# Side-chain swaps in an antibody Fv modelled against aq_532

The starting design was an antibody Fv modelled against a largely helical face of aq_532, an uncharacterized protein from Aquifex aeolicus. All structures and outcomes described here were computed, and none was measured in the laboratory.

Target sequence: SDYLLRAESLFSQLKDANAKEETPYLYGKVKGYYEAIKLYAVEYKEDRIKTLFTLMSKNTKKAVRGAYTEREPLTELITFEPRVYFEEYCDGIMDECFYEKHYEKEKFIELVDYFSLKRRVEFLRNHEGKYCAPFDFGMAEALFNAVSLELMQEKPDEKVLIALREKLEPILVMAEEKLRYAMKKELPCYRNRLSEHIGYWKP

Starting design: VH: QVTLKESGPTLVKPTQTLTLTCTFSGFSLSTRSMGVAWIRQPPGKALEWLAHIHWDDEKYYYPALTNRLTITKDTSKNQVVLTMTNMDPVDTATYYCAHTEFNDYFPFDYWGQGTLVTVSS VL: EIVLTQSPDFQSVTPKEKVTITCRASQSIESYIHWYQQKPDQYPKLLIKYASQSFSGVPSRFSGSGSGTDFTLTINSLEAEDAATYYCQQYGTEPWTFGQGTKVEIK

Numbering is sequential along each chain. Binder residues carry the prefix VH or VL, and unprefixed residues belong to the target.

CDR-H3 gathered VH Phe102, VH Tyr105 and VH Phe106 around the target's Phe123. CDR-H2 presented acidic side chains to Arg180 and Lys184, while VH Arg32 in CDR-H1 paired with Glu176. The VL loops covered Asn126, His127 and Tyr190.

## CDR-H3 and the VL loops

Trial 1, the CDR-H3 swap VH F102H, ranked lower than the starting design, which remained the incumbent, or best design so far. The phenyl ring had rested against Phe123, Glu176 and Arg180. The histidine variant could not be placed reliably, but a smaller, more polar ring may have filled that space less well.

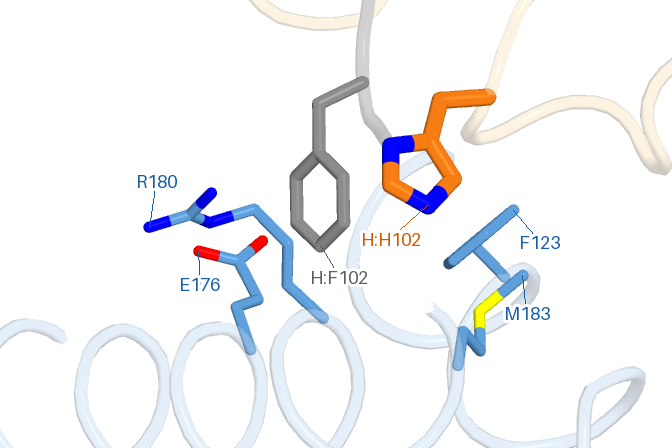
VH F102H, with the old side chain in gray, the new one in orange, and target Phe123, Glu176, Arg180 and Met183 in blue. Here and below, any dashes link polar atoms that lie close in one sampled model; the text counts only contacts that most of the models share.

In trial 2, VL E30Q in CDR-L1 left the ranking essentially unchanged and was not kept. The glutamate had formed a salt bridge with Arg193 while lying near the like charge of Glu128. Neutralizing it may have removed an attraction and a repulsion together, although the new pose was too uncertain to confirm this.

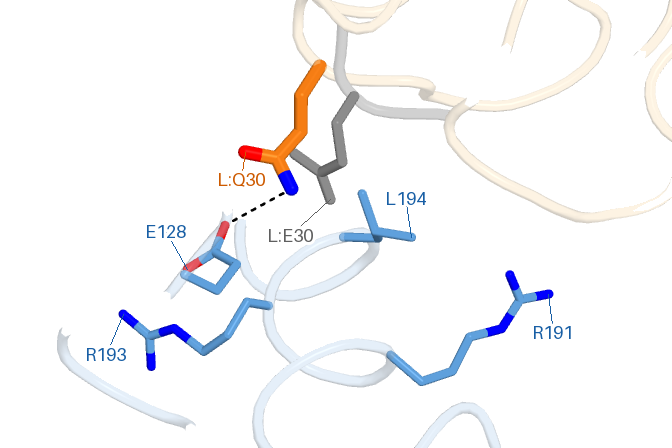
VL E30Q with target Glu128, Arg191, Arg193 and Leu194.

VL Y50S, in trial 3, was predicted to weaken binding and was dropped. This CDR-L2 tyrosine had lain against Asn126 and His127 and hydrogen-bonded to the Asn126 backbone. No dependable pose emerged with serine, which keeps a hydroxyl but probably lacked the reach and surface for those contacts.

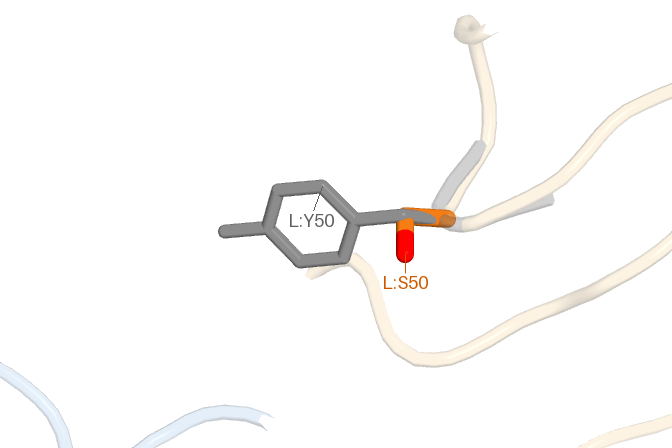
VL Y50S, with the old binder overlaid on the new pose and no target residue near enough to draw.

Trial 4 introduced VL E30R, which ranked higher and became the incumbent. Where glutamate had faced a like charge, arginine formed a salt bridge with Glu128. It also packed against Glu128, Arg193 and Leu194 and hydrogen-bonded to the Tyr190 backbone. In exchange, Arg193 became a like-charged neighbour, and VH Arg32 lost its contacts with Glu176. Since glutamine had made little difference, the benefit probably came from arginine's new contacts more than from removing the acid.

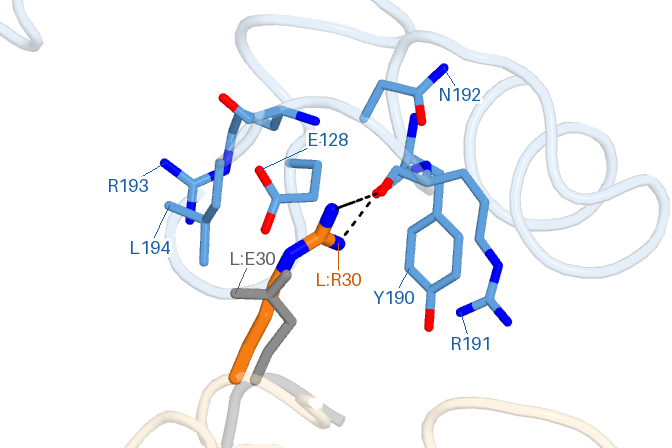
VL E30R with target Glu128, Tyr190, Arg193 and Leu194.

## The VH loops along the target helices

The predicted effect of VH R32Q in trial 5 was strongly negative. In the incumbent, this arginine had packed only against Val173, and the glutamine variant had no trustworthy pose. That contact alone did not explain so large a drop.

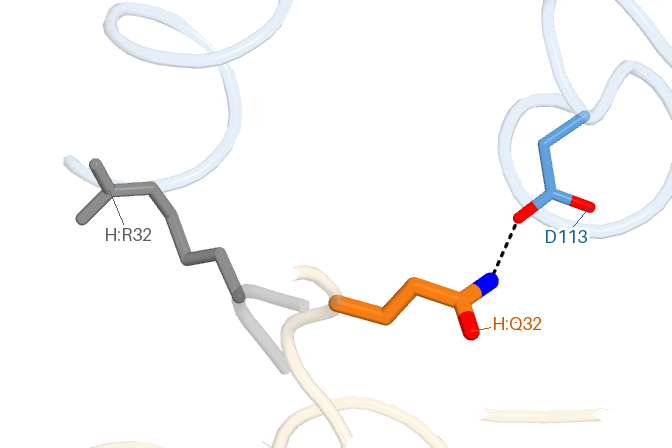
VH R32Q with target Asp113, the old binder overlaid on the new pose.

Trial 6, VH Y105W, gave a much poorer predicted binder. The tyrosine had fitted against Phe123, Asn126 and His127, with a hydrogen bond to Asn126. Tryptophan is bulkier and has no hydroxyl, so it may have disturbed both the fit and the bond, though its placement was uncertain.

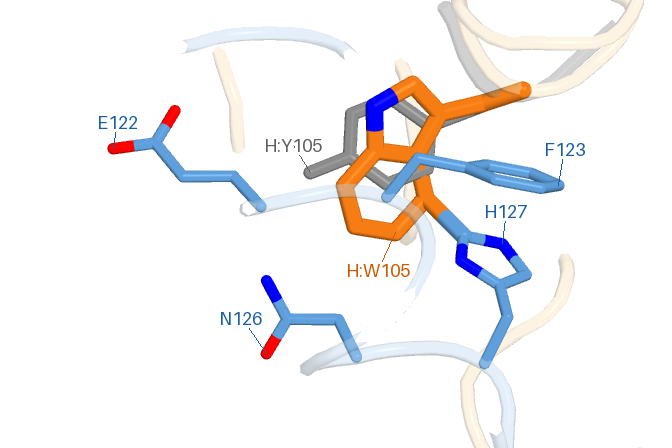
VH Y105W with target Glu122, Phe123, Asn126 and His127.

In trial 7, the CDR-H2 swap VH Y60N ranked far lower, leaving the VL E30R design as the incumbent. The tyrosine ring had leaned on Lys184. The variant's pose was unresolved, but asparagine may have been too short to reach that lysine.

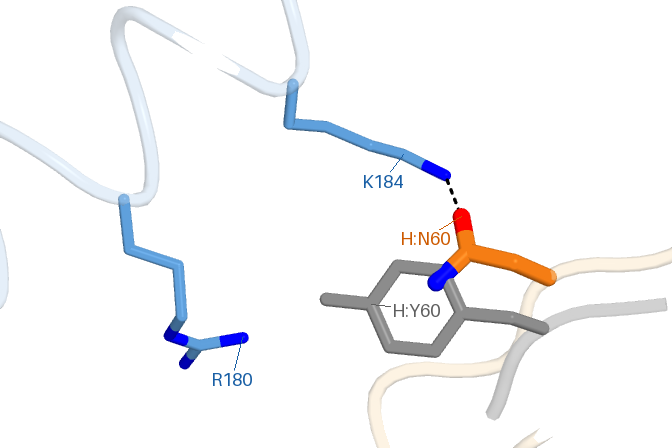
VH Y60N with target Arg180 and Lys184.

## CDR-H2 and the surrounding loops

Trial 8 combined VH Y60Q with VL E94W and was predicted to strengthen binding greatly, so both swaps were carried forward. Glutamine only grazed Lys184, where tyrosine had packed. In CDR-L3, tryptophan packed against Glu186, which the old glutamate had scarcely reached. Elsewhere, VH Arg32 regained its salt bridge with Glu176, and VH Glu58 gained one with Arg180. Replacing an acid near Glu186 with a broad ring was a plausible source of the gain, but neither swap was tested alone.

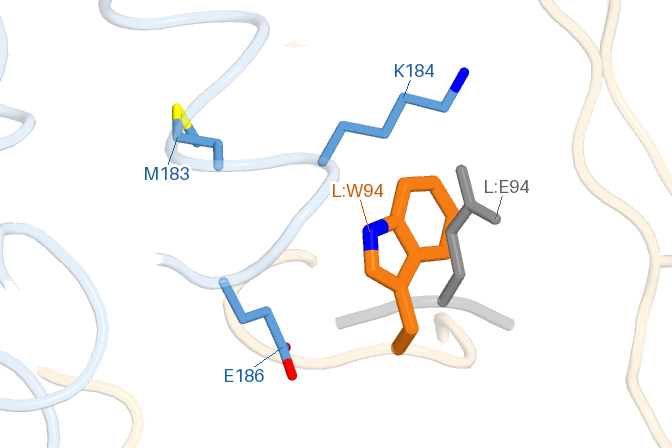
VL E94W with target Met183, Lys184 and Glu186.

VH H54D and VH Y105H, paired in trial 9, ranked far below the new incumbent. VH His54 in CDR-H2 had only brushed Arg180, whereas VH Tyr105 had packed against Phe123 and His127 and hydrogen-bonded to Asn126. The variant could not be positioned with confidence. Loss of the tyrosine's contacts would fit trial 6, although the aspartate could also have contributed.

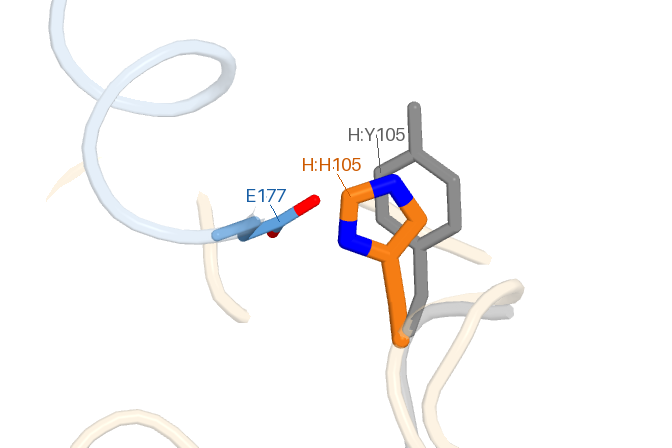
VH Y105H with target Glu177, the old binder overlaid on the new pose.

Trial 10 joined VH H54W to VL S28Y, with a roughly neutral predicted effect, and neither was retained. Tryptophan made as little contact with Arg180 as histidine had. In CDR-L1, the serine's packing against His197 gave way to a tyrosine hydrogen bond with Arg193. Losses elsewhere, including the bridge from VH Glu58 to Arg180, may have offset any gain.

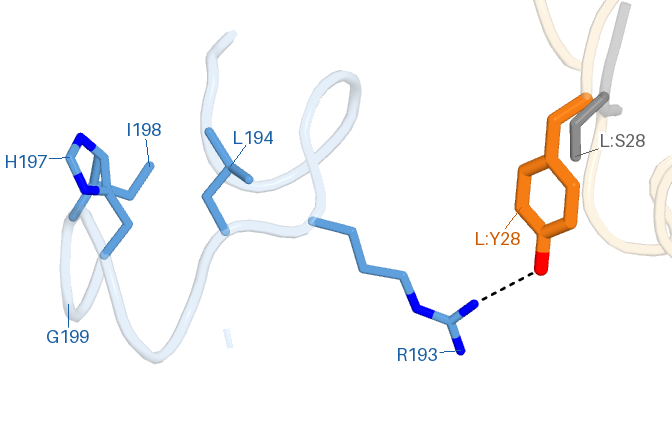
VL S28Y with target Arg193, Leu194 and His197.

In trial 11, VH R32I with VH Q60E was predicted to weaken binding sharply. The arginine had packed against Val173 and formed salt bridges with Glu176 and Glu177, which isoleucine cannot make. The glutamine had been at the edge of contact with Lys184, and glutamate added another charge to an already acidic loop. With no reliable pose and two swaps at once, the cause stayed open.

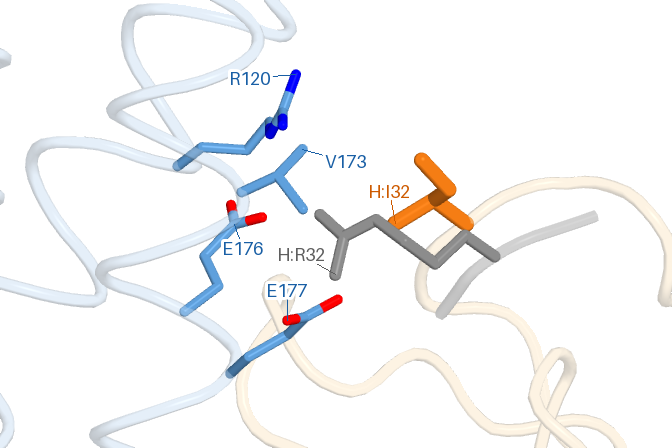
VH R32I with target Arg120, Val173, Glu176 and Glu177.

Trial 12, VH H54Y with VH E58D, ranked slightly higher and became the incumbent. Tyrosine, like histidine, only skimmed Arg180, and the shorter aspartate preserved the salt bridges to Arg180 and Lys184. The backbone of VH Lys59 gained a hydrogen bond to Lys184 and CDR-L1 gained contacts with Leu194, while VL Arg30 lost its bond to Tyr190. The small advantage may have reflected a subtle resettling of the interface.

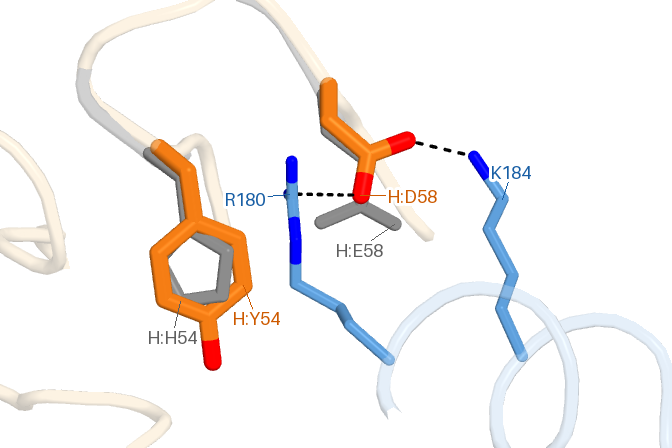
VH E58D and VH H54Y with target Arg180 and Lys184.

## CDR-H3 with CDR-L3 and CDR-H1

VH F106L and VL G92Y, in trial 13, ranked about level with the incumbent and were not adopted. Leucine kept the phenylalanine's contact with Phe123 but lost Met183. Tyrosine retained the glycine's backbone hydrogen bond to Tyr190, adding packing there and a bond to the Arg191 backbone. The gains and losses may have cancelled.

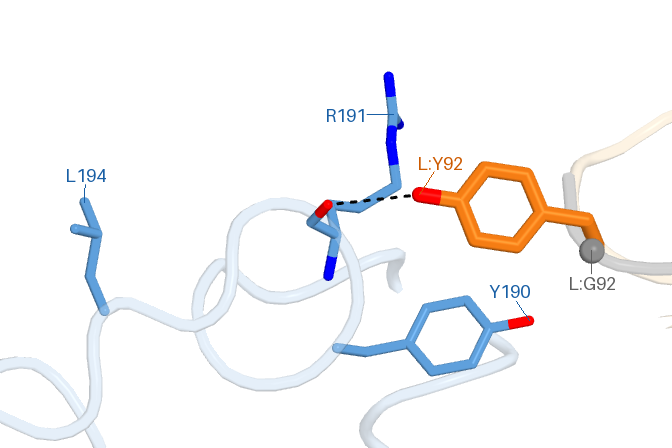
VL G92Y with target Tyr190, Arg191 and Leu194.

Trial 14 paired VH R32Y with VH F106M and left predicted binding about the same, so the incumbent stood. Tyrosine packed against Val173 and Glu176 as arginine had, with a hydrogen bond to Glu176 replacing the salt bridges. Methionine, like phenylalanine, reached both Phe123 and Met183. In this pairing at least, a positive charge at VH position 32 appeared dispensable.

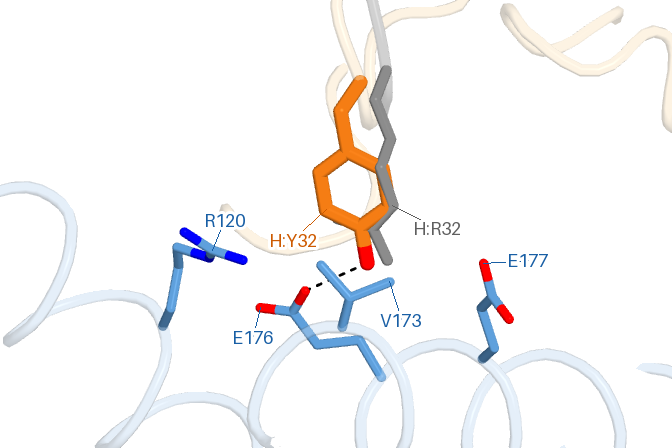
VH R32Y with target Arg120, Val173, Glu176 and Glu177.

## The whole interface

The best design overall came from trial 12 and carried VH H54Y, VH E58D, VH Y60Q, VL E30R and VL E94W. It ranked far higher than the start, and its interface was predicted with confidence.

Final design: VH: QVTLKESGPTLVKPTQTLTLTCTFSGFSLSTRSMGVAWIRQPPGKALEWLAHIYWDDDKQYYPALTNRLTITKDTSKNQVVLTMTNMDPVDTATYYCAHTEFNDYFPFDYWGQGTLVTVSS VL: EIVLTQSPDFQSVTPKEKVTITCRASQSIRSYIHWYQQKPDQYPKLLIKYASQSFSGVPSRFSGSGSGTDFTLTINSLEAEDAATYYCQQYGTWPWTFGQGTKVEIK

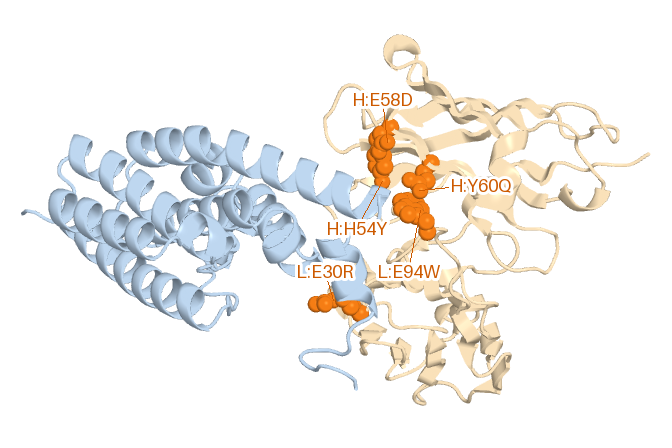
The final complex, with the target in pale blue, the binder in pale orange and side chains that differ from the start as orange spheres.

The predictions favored an aromatic core: VH Phe102 against Glu176 and Arg180, and VH Tyr105 and VL Tyr50 packing and hydrogen-bonding around Asn126 and His127. VH position 106 accepted other hydrophobic side chains against Phe123 in paired swaps.

Around that core, they favored arginine at VL 30 facing Glu128, and a large side chain at VH 32 able to cover Val173 and bond to Glu176. The best design also kept acids at VH 56 and VH 58 opposite the basic Arg180 and Lys184 patch, and combined VL Trp94 against Glu186 with VH Gln60.

The predictions argued against histidine at VH 102, serine at VL 50, tryptophan at VH 105, glutamine at VH 32 and asparagine at VH 60, as well as the pairs in trials 9 and 11. Extra tyrosine contacts from VL 28 or VL 92 brought no net predicted benefit in the combinations tried.